A nanobody against an anti-anti-sigma regulatory factor

The most distinctive residue of this site was a glutamine, sitting in a loop between a valine and a phenylalanine and offering hydrogen bonds beside a largely hydrophobic surface. It belonged to our target, an anti-anti-sigma regulatory factor from Magnetococcaceae. Every structure and every verdict on binding here came from computation rather than experiment.

The target sequence: MTFSDSGEIVVTQNDSETVIRVRGRFNVQQLFEVNNIRPSDQPNHSYIIDLTETEFLDSSGMGIILRLREQVSGTKENMVIRNARPGIRRLLETVQFDKLFTVL

The starting nanobody, 117 residues long: QVQLVESGGGLVQPGGSLRLSCAASRSLSDMFGMGWYRQAPGKERESVASHLKGFGPVYADSVKGRFTISRDNAKNTVYLQMNSLKPEDTAVYYCTTLDMIDNRLSWGQGTQVTVSS

In silico complex, binder last:
């Protein structure tokens, strides 16, 4: 049973930004919640993927992040990934997510 | 852990072309991203190109329009076609991948590309 060790996702949205916080594991289990994020019609809206509490990120999670970028018609300037732990940051950089996202 | 072996480097004049190859020890279908980094003497390693599963190719601005990444799934090999080469492209080129099976990064040993008149 994987219920107790699955990641948790919290999405908050206001006029200027959508913040997606993932706690624990960022993998295929977050697909439905991310698919439900609606693009904002506000100008200059930012999408922030906050990995402060993310302990694990795999290829399925990275695929979901790419899907979100397409879903909201994102750009490097308005798609931010922040607070990744060093190991996760290394993964993101090695697959060149820093070319598609602002990685902080 | 997947093994990566680069080949195809060499000396070429400005304006010339080279094709780099990166042979993987396992199926490319198991790899999330396969691509290339480079490092010139005294400089930091920088991204060049990557092919991301389900998304496609991504290129550094400095090589867009000149370099093309491609794959041959039957040979488990990724290619970097480098056209219109410039002296600033001189570097050791490294093949990299993220293996979806074990979620581990792998790097090749590097191949030297020198662009000089």
């Amino acid at each position: 049973m994987t219920f107790s060790d699955s990641g948790e996702i919290v999405v908050t949205q206001n006029d200027s930004e959508t913040v997606i916080r993932v706690r624990g594991r960022f993998n295929v289990q977050q697909l439905f919640e991310v698919n439900n994020i609606r693009p904002s019609d506000q100008p200059n809206h930012s999408y922030i993927i906050d990995l402060t509490e993310t302990e694990f990120l795999d290829s399925s999670g990275m695929g979901i992040i790419l899907r979100l970028r397409e879903q909201v018609s994102g750009t490097k300037e308005n798609m931010v990934i922040r607070n990744a732990r060093p190991g996760i940051r290394r993964l993101l950089e090695t697959v060149q997510f820093d070319k598609l996202f602002t990685v902080l | 852990q997947v093994q990566l072996v680069e080949s195809g480097g060499g000396l070429v004049q400005p304006g010339g072309s080279l094709r780099l190859s990166c042979a993987a020890s396992r199926s490319l279908s198991d790899m999330f991203g396969m691509g290339w980094y480079r490092q010139a003497p005294g400089k930091e390693r920088e991204s060049v190109a990557s092919h991301l599963k389900g998304f496609g190719p991504v290129y550094a601005d400095s090589v867009k329009g000149r370099f093309t990444i491609s794959r041959d799934n039957a040979k488990n090999t990724v290619y970097l076609q480098m056209n219109s080469l410039k002296p600033e492209d001189t570097a050791v080129y490294y093949c990299t991948t993220l293996d979806m099976i074990d979620n581990r990064l792998s790097w090749g040993q590097g191949t030297q590309v020198t662009v000089s008149s």

I number each chain sequentially, with no antibody scheme. That glutamine was the target's Q96, and at the start it lay against the nanobody's framework and CDR2. CDR1 met the target helix carrying S59, M62 and L66, while CDR3 reached from the target's D58 across to its L91, T94 and V95. Each variant was built on the current lead and compared with it.

We begin with L105F, in CDR3, where the leucine rested against the target's R90, L91 and T94. When this change was introduced into the starting design, predicted binding declined sharply. The model could not place the nanobody with confidence, so there were no new contacts to read. Perhaps the ring could not be accommodated with its surroundings as they were.

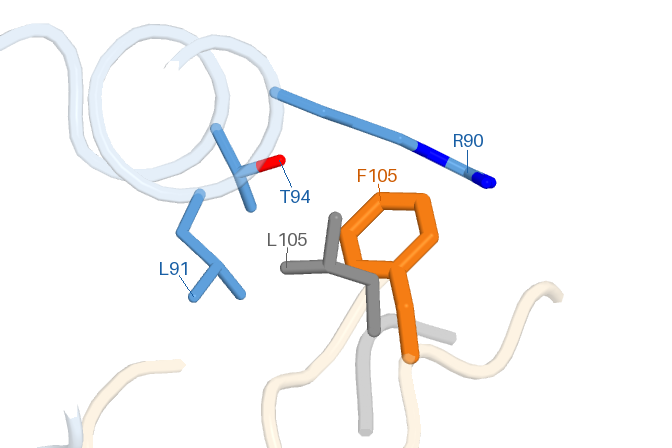
L105F beside the target's R90, L91 and T94, with the old side chain in gray, the new one in orange and target residues in blue. These views use one predicted model apiece and draw its polar contacts as dashes; the description keeps to bonds found in a majority of the models.

Next came F32W, in CDR1, where the phenylalanine lay among the target's S59, M62, G63, V95 and F97. The F32W variant showed far poorer predicted binding, with no reliable pose. Tryptophan's double ring may have been too large for that hollow, and the starting design remained the current lead.

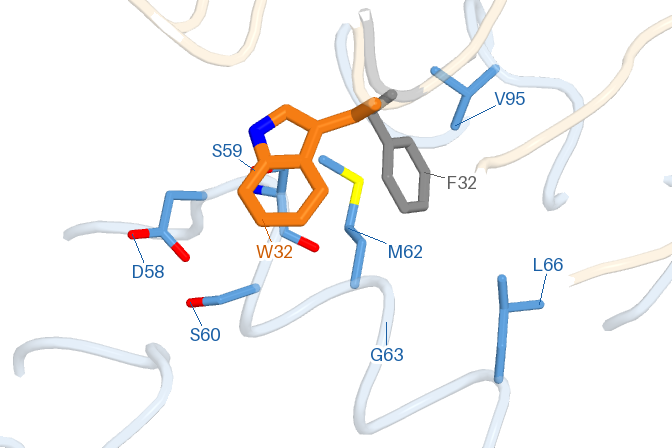
F32W laid onto the earlier design's pose, near the target's S59, M62, G63, L66 and V95.

Then we had a pair, G33F/L105F. The CDR1 glycine had no steady contact with the target, and the CDR3 leucine still touched the target's R90, L91 and T94. For this variant, computed binding improved greatly, and it became the current lead. Both new rings reached the target's V95, and the binder's F105 also covered L91 and T94. The binder's Y37 moved its hydrogen bond from the backbone of the target's E93 to that of T94, while the binder's S47 and N103 gained hydrogen bonds to the target's Q96 and S59, respectively.

Notice that L105F had fared badly alone. Its value evidently depended on G33F, perhaps because the rings together enclosed V95 and reseated the interface. G33F was never tried alone, so the credit belongs to the pair.

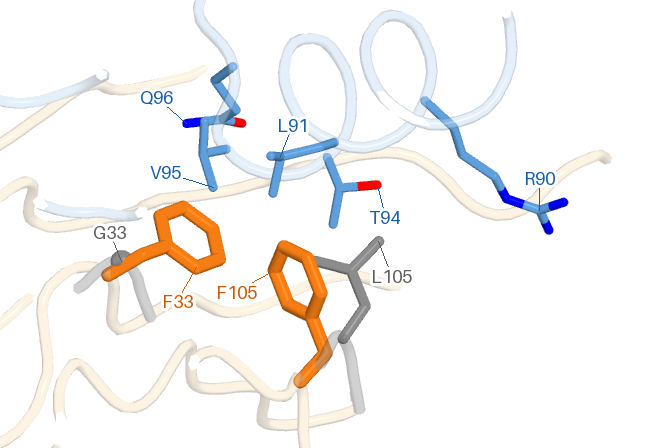
G33F and L105F with the target's R90, L91, T94, V95 and Q96.

With those rings carried forward, we turn to F32L/F55W. The binder's F32 now touched the target's S59, M62, L66 and F97, and F55, in CDR2, touched the target's L66 and L100. When the pair was introduced into the current lead, predicted binding fell steeply. No dependable pose emerged, and with one side chain shrinking as the other grew, this variant could not assign the blame.

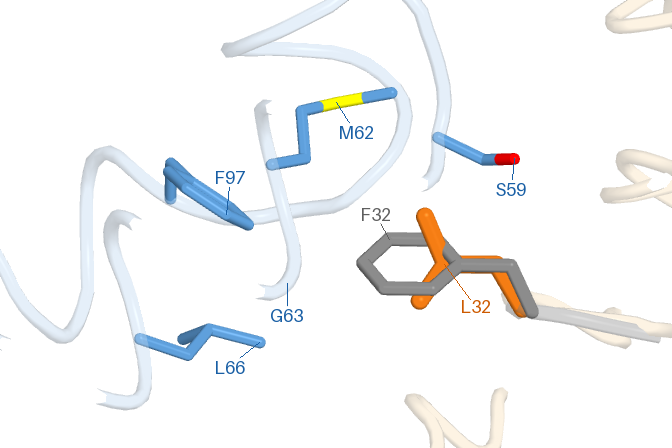
F32L among the target's S59, M62, G63, L66 and F97.

F32Y/F55L altered the same phenylalanines, which both leaned on the target's L66. This variant showed much poorer computed binding, and its placement was again uncertain. A hydroxyl at position 32 might have been buried without a partner, and leucine at 55 offered less surface than a ring, but the effects were entangled.

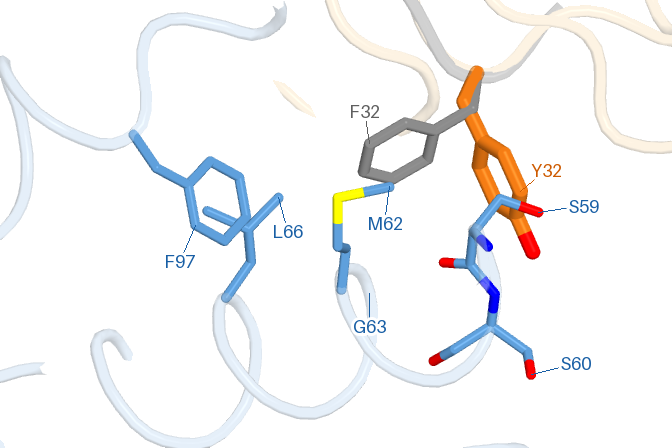
F32Y laid onto the earlier design's pose, near the target's S59, M62, G63, L66 and F97.

L98V took us back to CDR3, where the leucine only grazed the target's M62, L91 and V95. For the L98V variant, predicted binding deteriorated badly. Valine kept just a faint contact with L91, although the binder's M100 settled against the target's S59. The shorter side chain probably widened a gap that leucine had hardly filled.

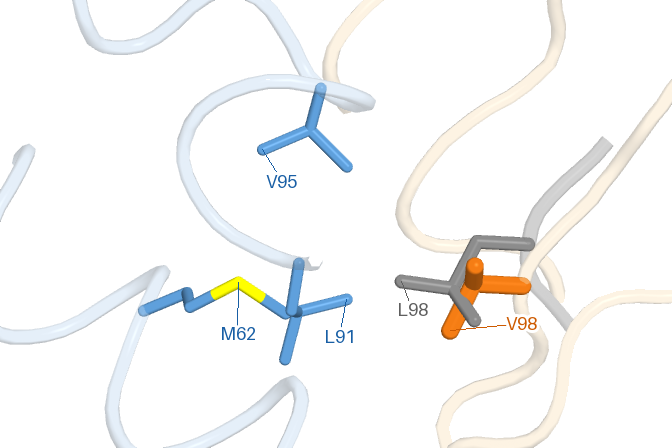
L98V facing the target's M62, L91 and V95.

F32L was then tried by itself, replacing the ring that met the target's S59, M62, L66 and F97. When it entered the current lead, modelled binding dropped sharply, and no trustworthy pose remained. So this change was enough to account for the earlier F32L/F55W result, leaving the tryptophan's effect unknown. Leucine is hydrophobic too, which suggests that the hollow called for a particular shape.

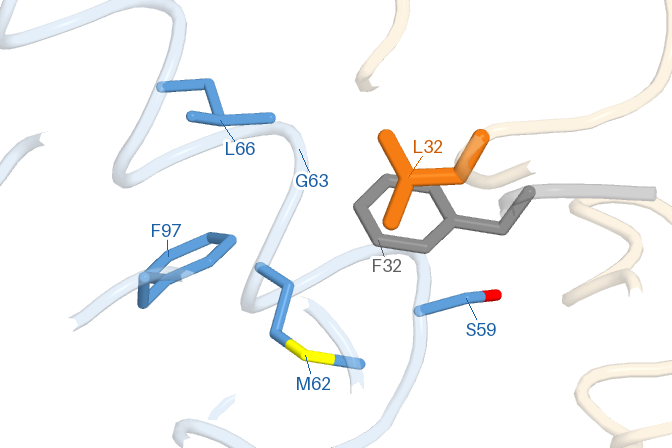
F32L on its own, with the target's S59, M62, G63, L66 and F97.

S50R changed a CDR2 serine that made a hydrogen bond to the target's Q96. The S50R variant showed far poorer predicted binding, and the model found no convincing arrangement. A long, positive arginine may have crowded the glutamine or been repelled by the target's nearby K99.

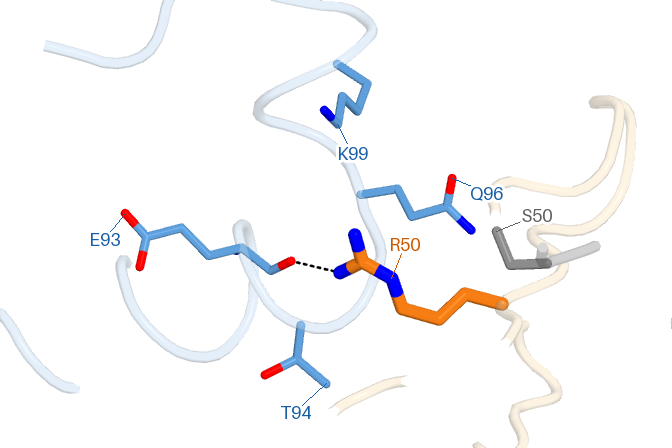
S50R near the target's E93, T94, Q96 and K99.

Now take F55L alone, at the CDR2 ring that spanned the target's L66 and L100. For this variant, computed binding weakened, though less severely than with F32Y alongside. Leucine held on to L66 but lost L100, and a new hydrogen bond from the binder's Y37 to the target's Q96 did not compensate. Reaching L100 seemed to be what mattered at this position.

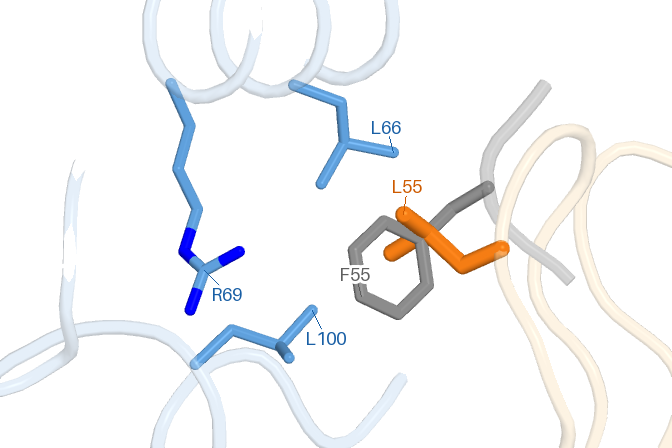
F55L beside the target's L66, R69 and L100.

L98Y revisited the CDR3 leucine that brushed the target's M62, L91 and V95. When L98Y was introduced, predicted binding improved, and this variant became the current lead. Tyrosine pressed firmly against M62 and L91. Elsewhere, the binder's Y37 bonded to the target's Q96 and the binder's M100 met the target's S59, but each of those contacts had also appeared in a weaker variant. The likelier explanation was size, with the ring filling a space that leucine filled loosely and valine less still.

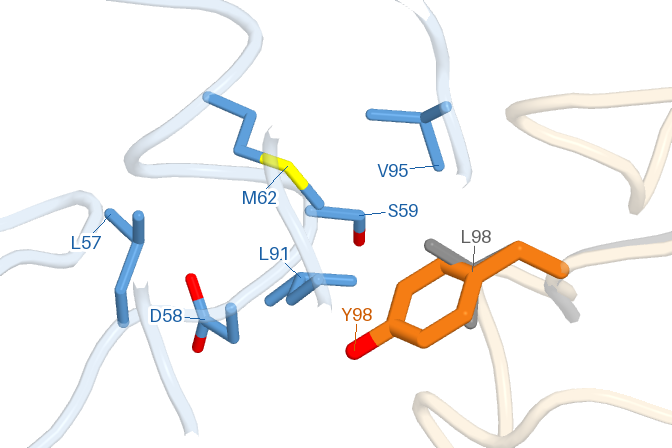
L98Y with the target's L57, D58, S59, M62, L91 and V95.

On that background came F55Y, adding a hydroxyl to the ring that touched the target's L66 and L100. The F55Y variant showed better predicted binding and took over as the current lead. Tyrosine kept L100 and let go of L66, the reverse of leucine, while the binder's Y98 gained contact with the target's S59. That supported the idea that L100 was the more valuable partner. The hydroxyl showed no hydrogen bond to the target, so the contacts only partly explained the gain.

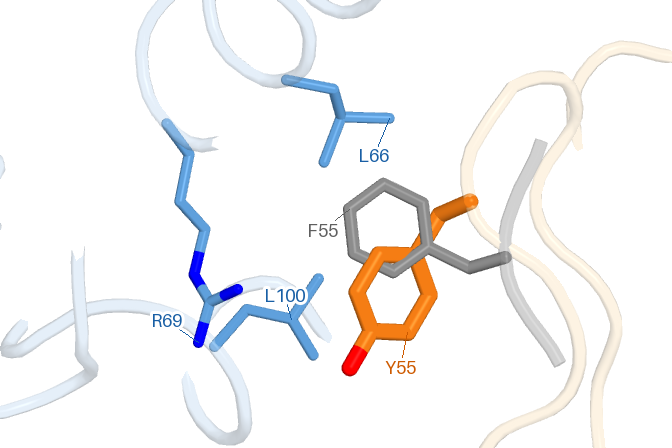
F55Y beside the target's L66, R69 and L100.

F33L/F105H replaced both rings that met the target's V95, the second of which also covered its L91 and T94. For this variant, computed binding deteriorated greatly. Leucine touched V95 and Q96, but histidine retained only T94. The binder's F32 and Y98 picked up V95, yet its Y37 lost the bond to the target's T94 backbone and its Y98 left the target's S59. A smaller, more polar ring plausibly suited this hydrophobic patch poorly, although neither change was tested separately.

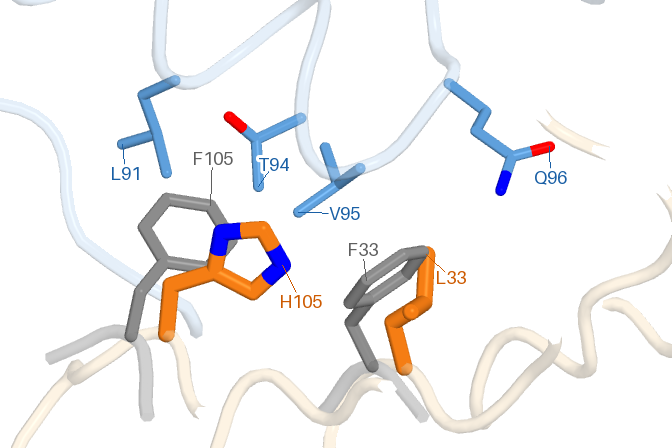
F33L and F105H with the target's L91, T94, V95 and Q96.

N103K changed a CDR3 asparagine that lay against the target's D58 and hydrogen-bonded to both the backbone and side chain of its S59. When lysine was introduced there, predicted binding declined steeply, leaving no credible pose. You might expect lysine to pair with the aspartate, but it was probably too long to reproduce the close bonds to S59, and it cannot accept a hydrogen bond as the amide can.

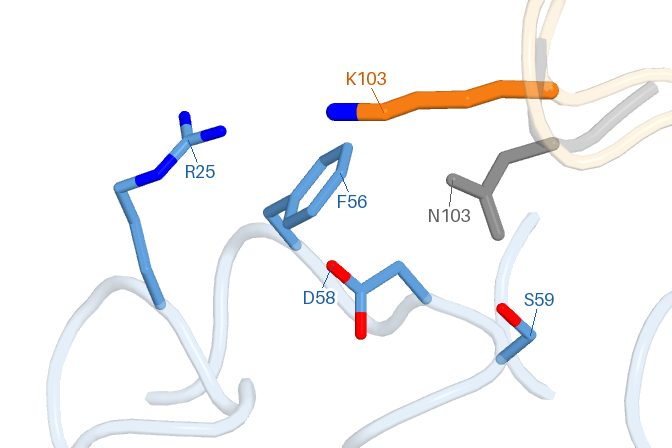
N103K laid onto the earlier design's pose, near the target's R25, F56, D58 and S59.

F33S/N103D combined a change at the ring on the target's V95 with one at that same asparagine, beside the target's D58 and S59. The variant showed poorer modelled binding. Serine still touched V95, and aspartate preserved the bonds to S59, but it brought a negative charge close to the target's D58. The binder's Y37 also lost its bond to the target's Q96. Charge repulsion, the smaller side chain at 33, or both could have been responsible.

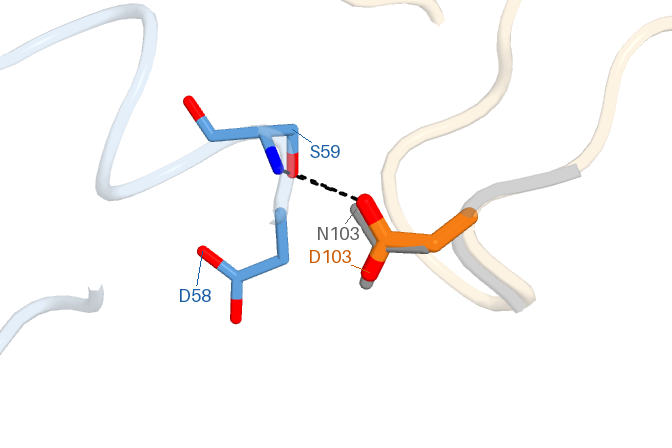
N103D next to the target's D58 and S59.

F32V put a short, branched side chain in place of the ring on the target's S59, M62, L66 and F97. For the F32V variant, predicted binding worsened drastically, and the nanobody had no well-defined position. Every design lacking phenylalanine here had behaved this way, whether the replacement was larger or smaller, which pointed to a closely fitted anchor.

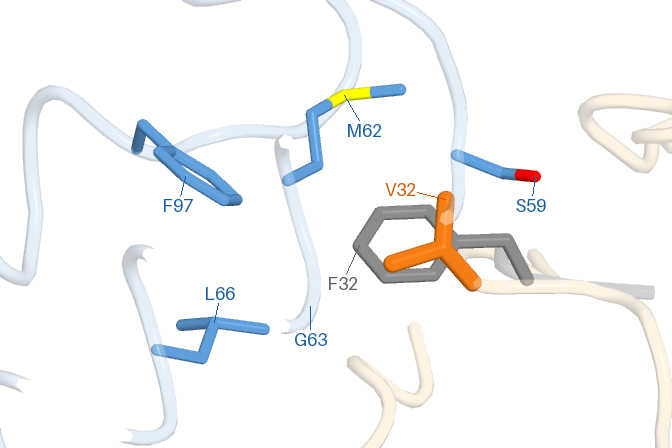
F32V among the target's S59, M62, G63, L66 and F97.

V58H changed a CDR2 valine that rested on the target's Q96 and K99. When it was introduced into the current lead, computed binding fell sharply. Histidine kept K99 but lost Q96, even as the binder's F33 gained the target's T94 and Q96 and its L52 gained the target's L66. A bulkier, polar ring may have fitted poorly against the glutamine, though these small shifts hardly explained so large a drop.

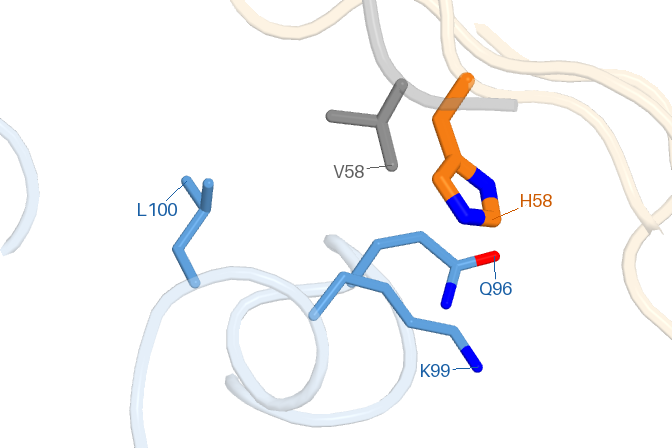
V58H near the target's Q96, K99 and L100.

The best design overall was therefore the one reached with F55Y, carrying G33F/F55Y/L98Y/L105F. It was predicted to bind far better than the start, with a confidently modelled interface.

Its sequence: QVQLVESGGGLVQPGGSLRLSCAASRSLSDMFFMGWYRQAPGKERESVASHLKGYGPVYADSVKGRFTISRDNAKNTVYLQMNSLKPEDTAVYYCTTYDMIDNRFSWGQGTQVTVSS

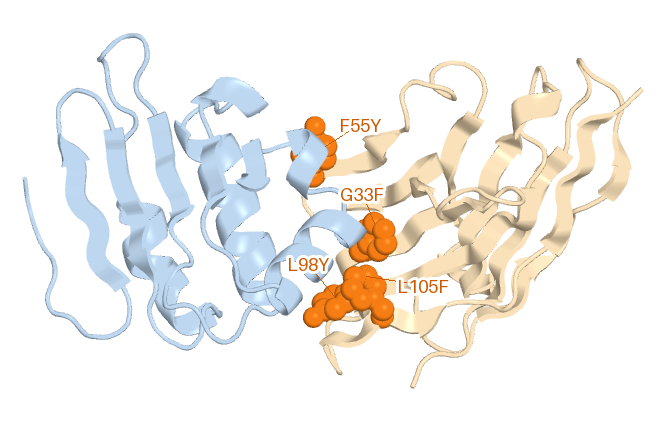
The whole final complex, with the target in pale blue, the nanobody in pale orange and the side chains that differ from the start as orange spheres.

So what did this target want from a binder? The predictions favored aromatic side chains across its hydrophobic surface: phenylalanine at binder position 32 against the target's M62, L66 and F97, phenylalanines at 33 and 105 together around V95, tyrosine at 98 against M62 and L91, and tyrosine at 55 reaching L100. The polar contacts came from the binder's N103 to the target's S59, and from framework Y37 and S47, both left untested, to the target's Q96.

The predictions argued against replacing the binder's F32, shrinking positions 55 or 98, or adding F105 without its partner at 33. Near the target's Q96 they preferred the compact serine at 50 and valine at 58 to arginine and histidine, and at 103 they favored the neutral asparagine over lysine and, less certainly, over aspartate.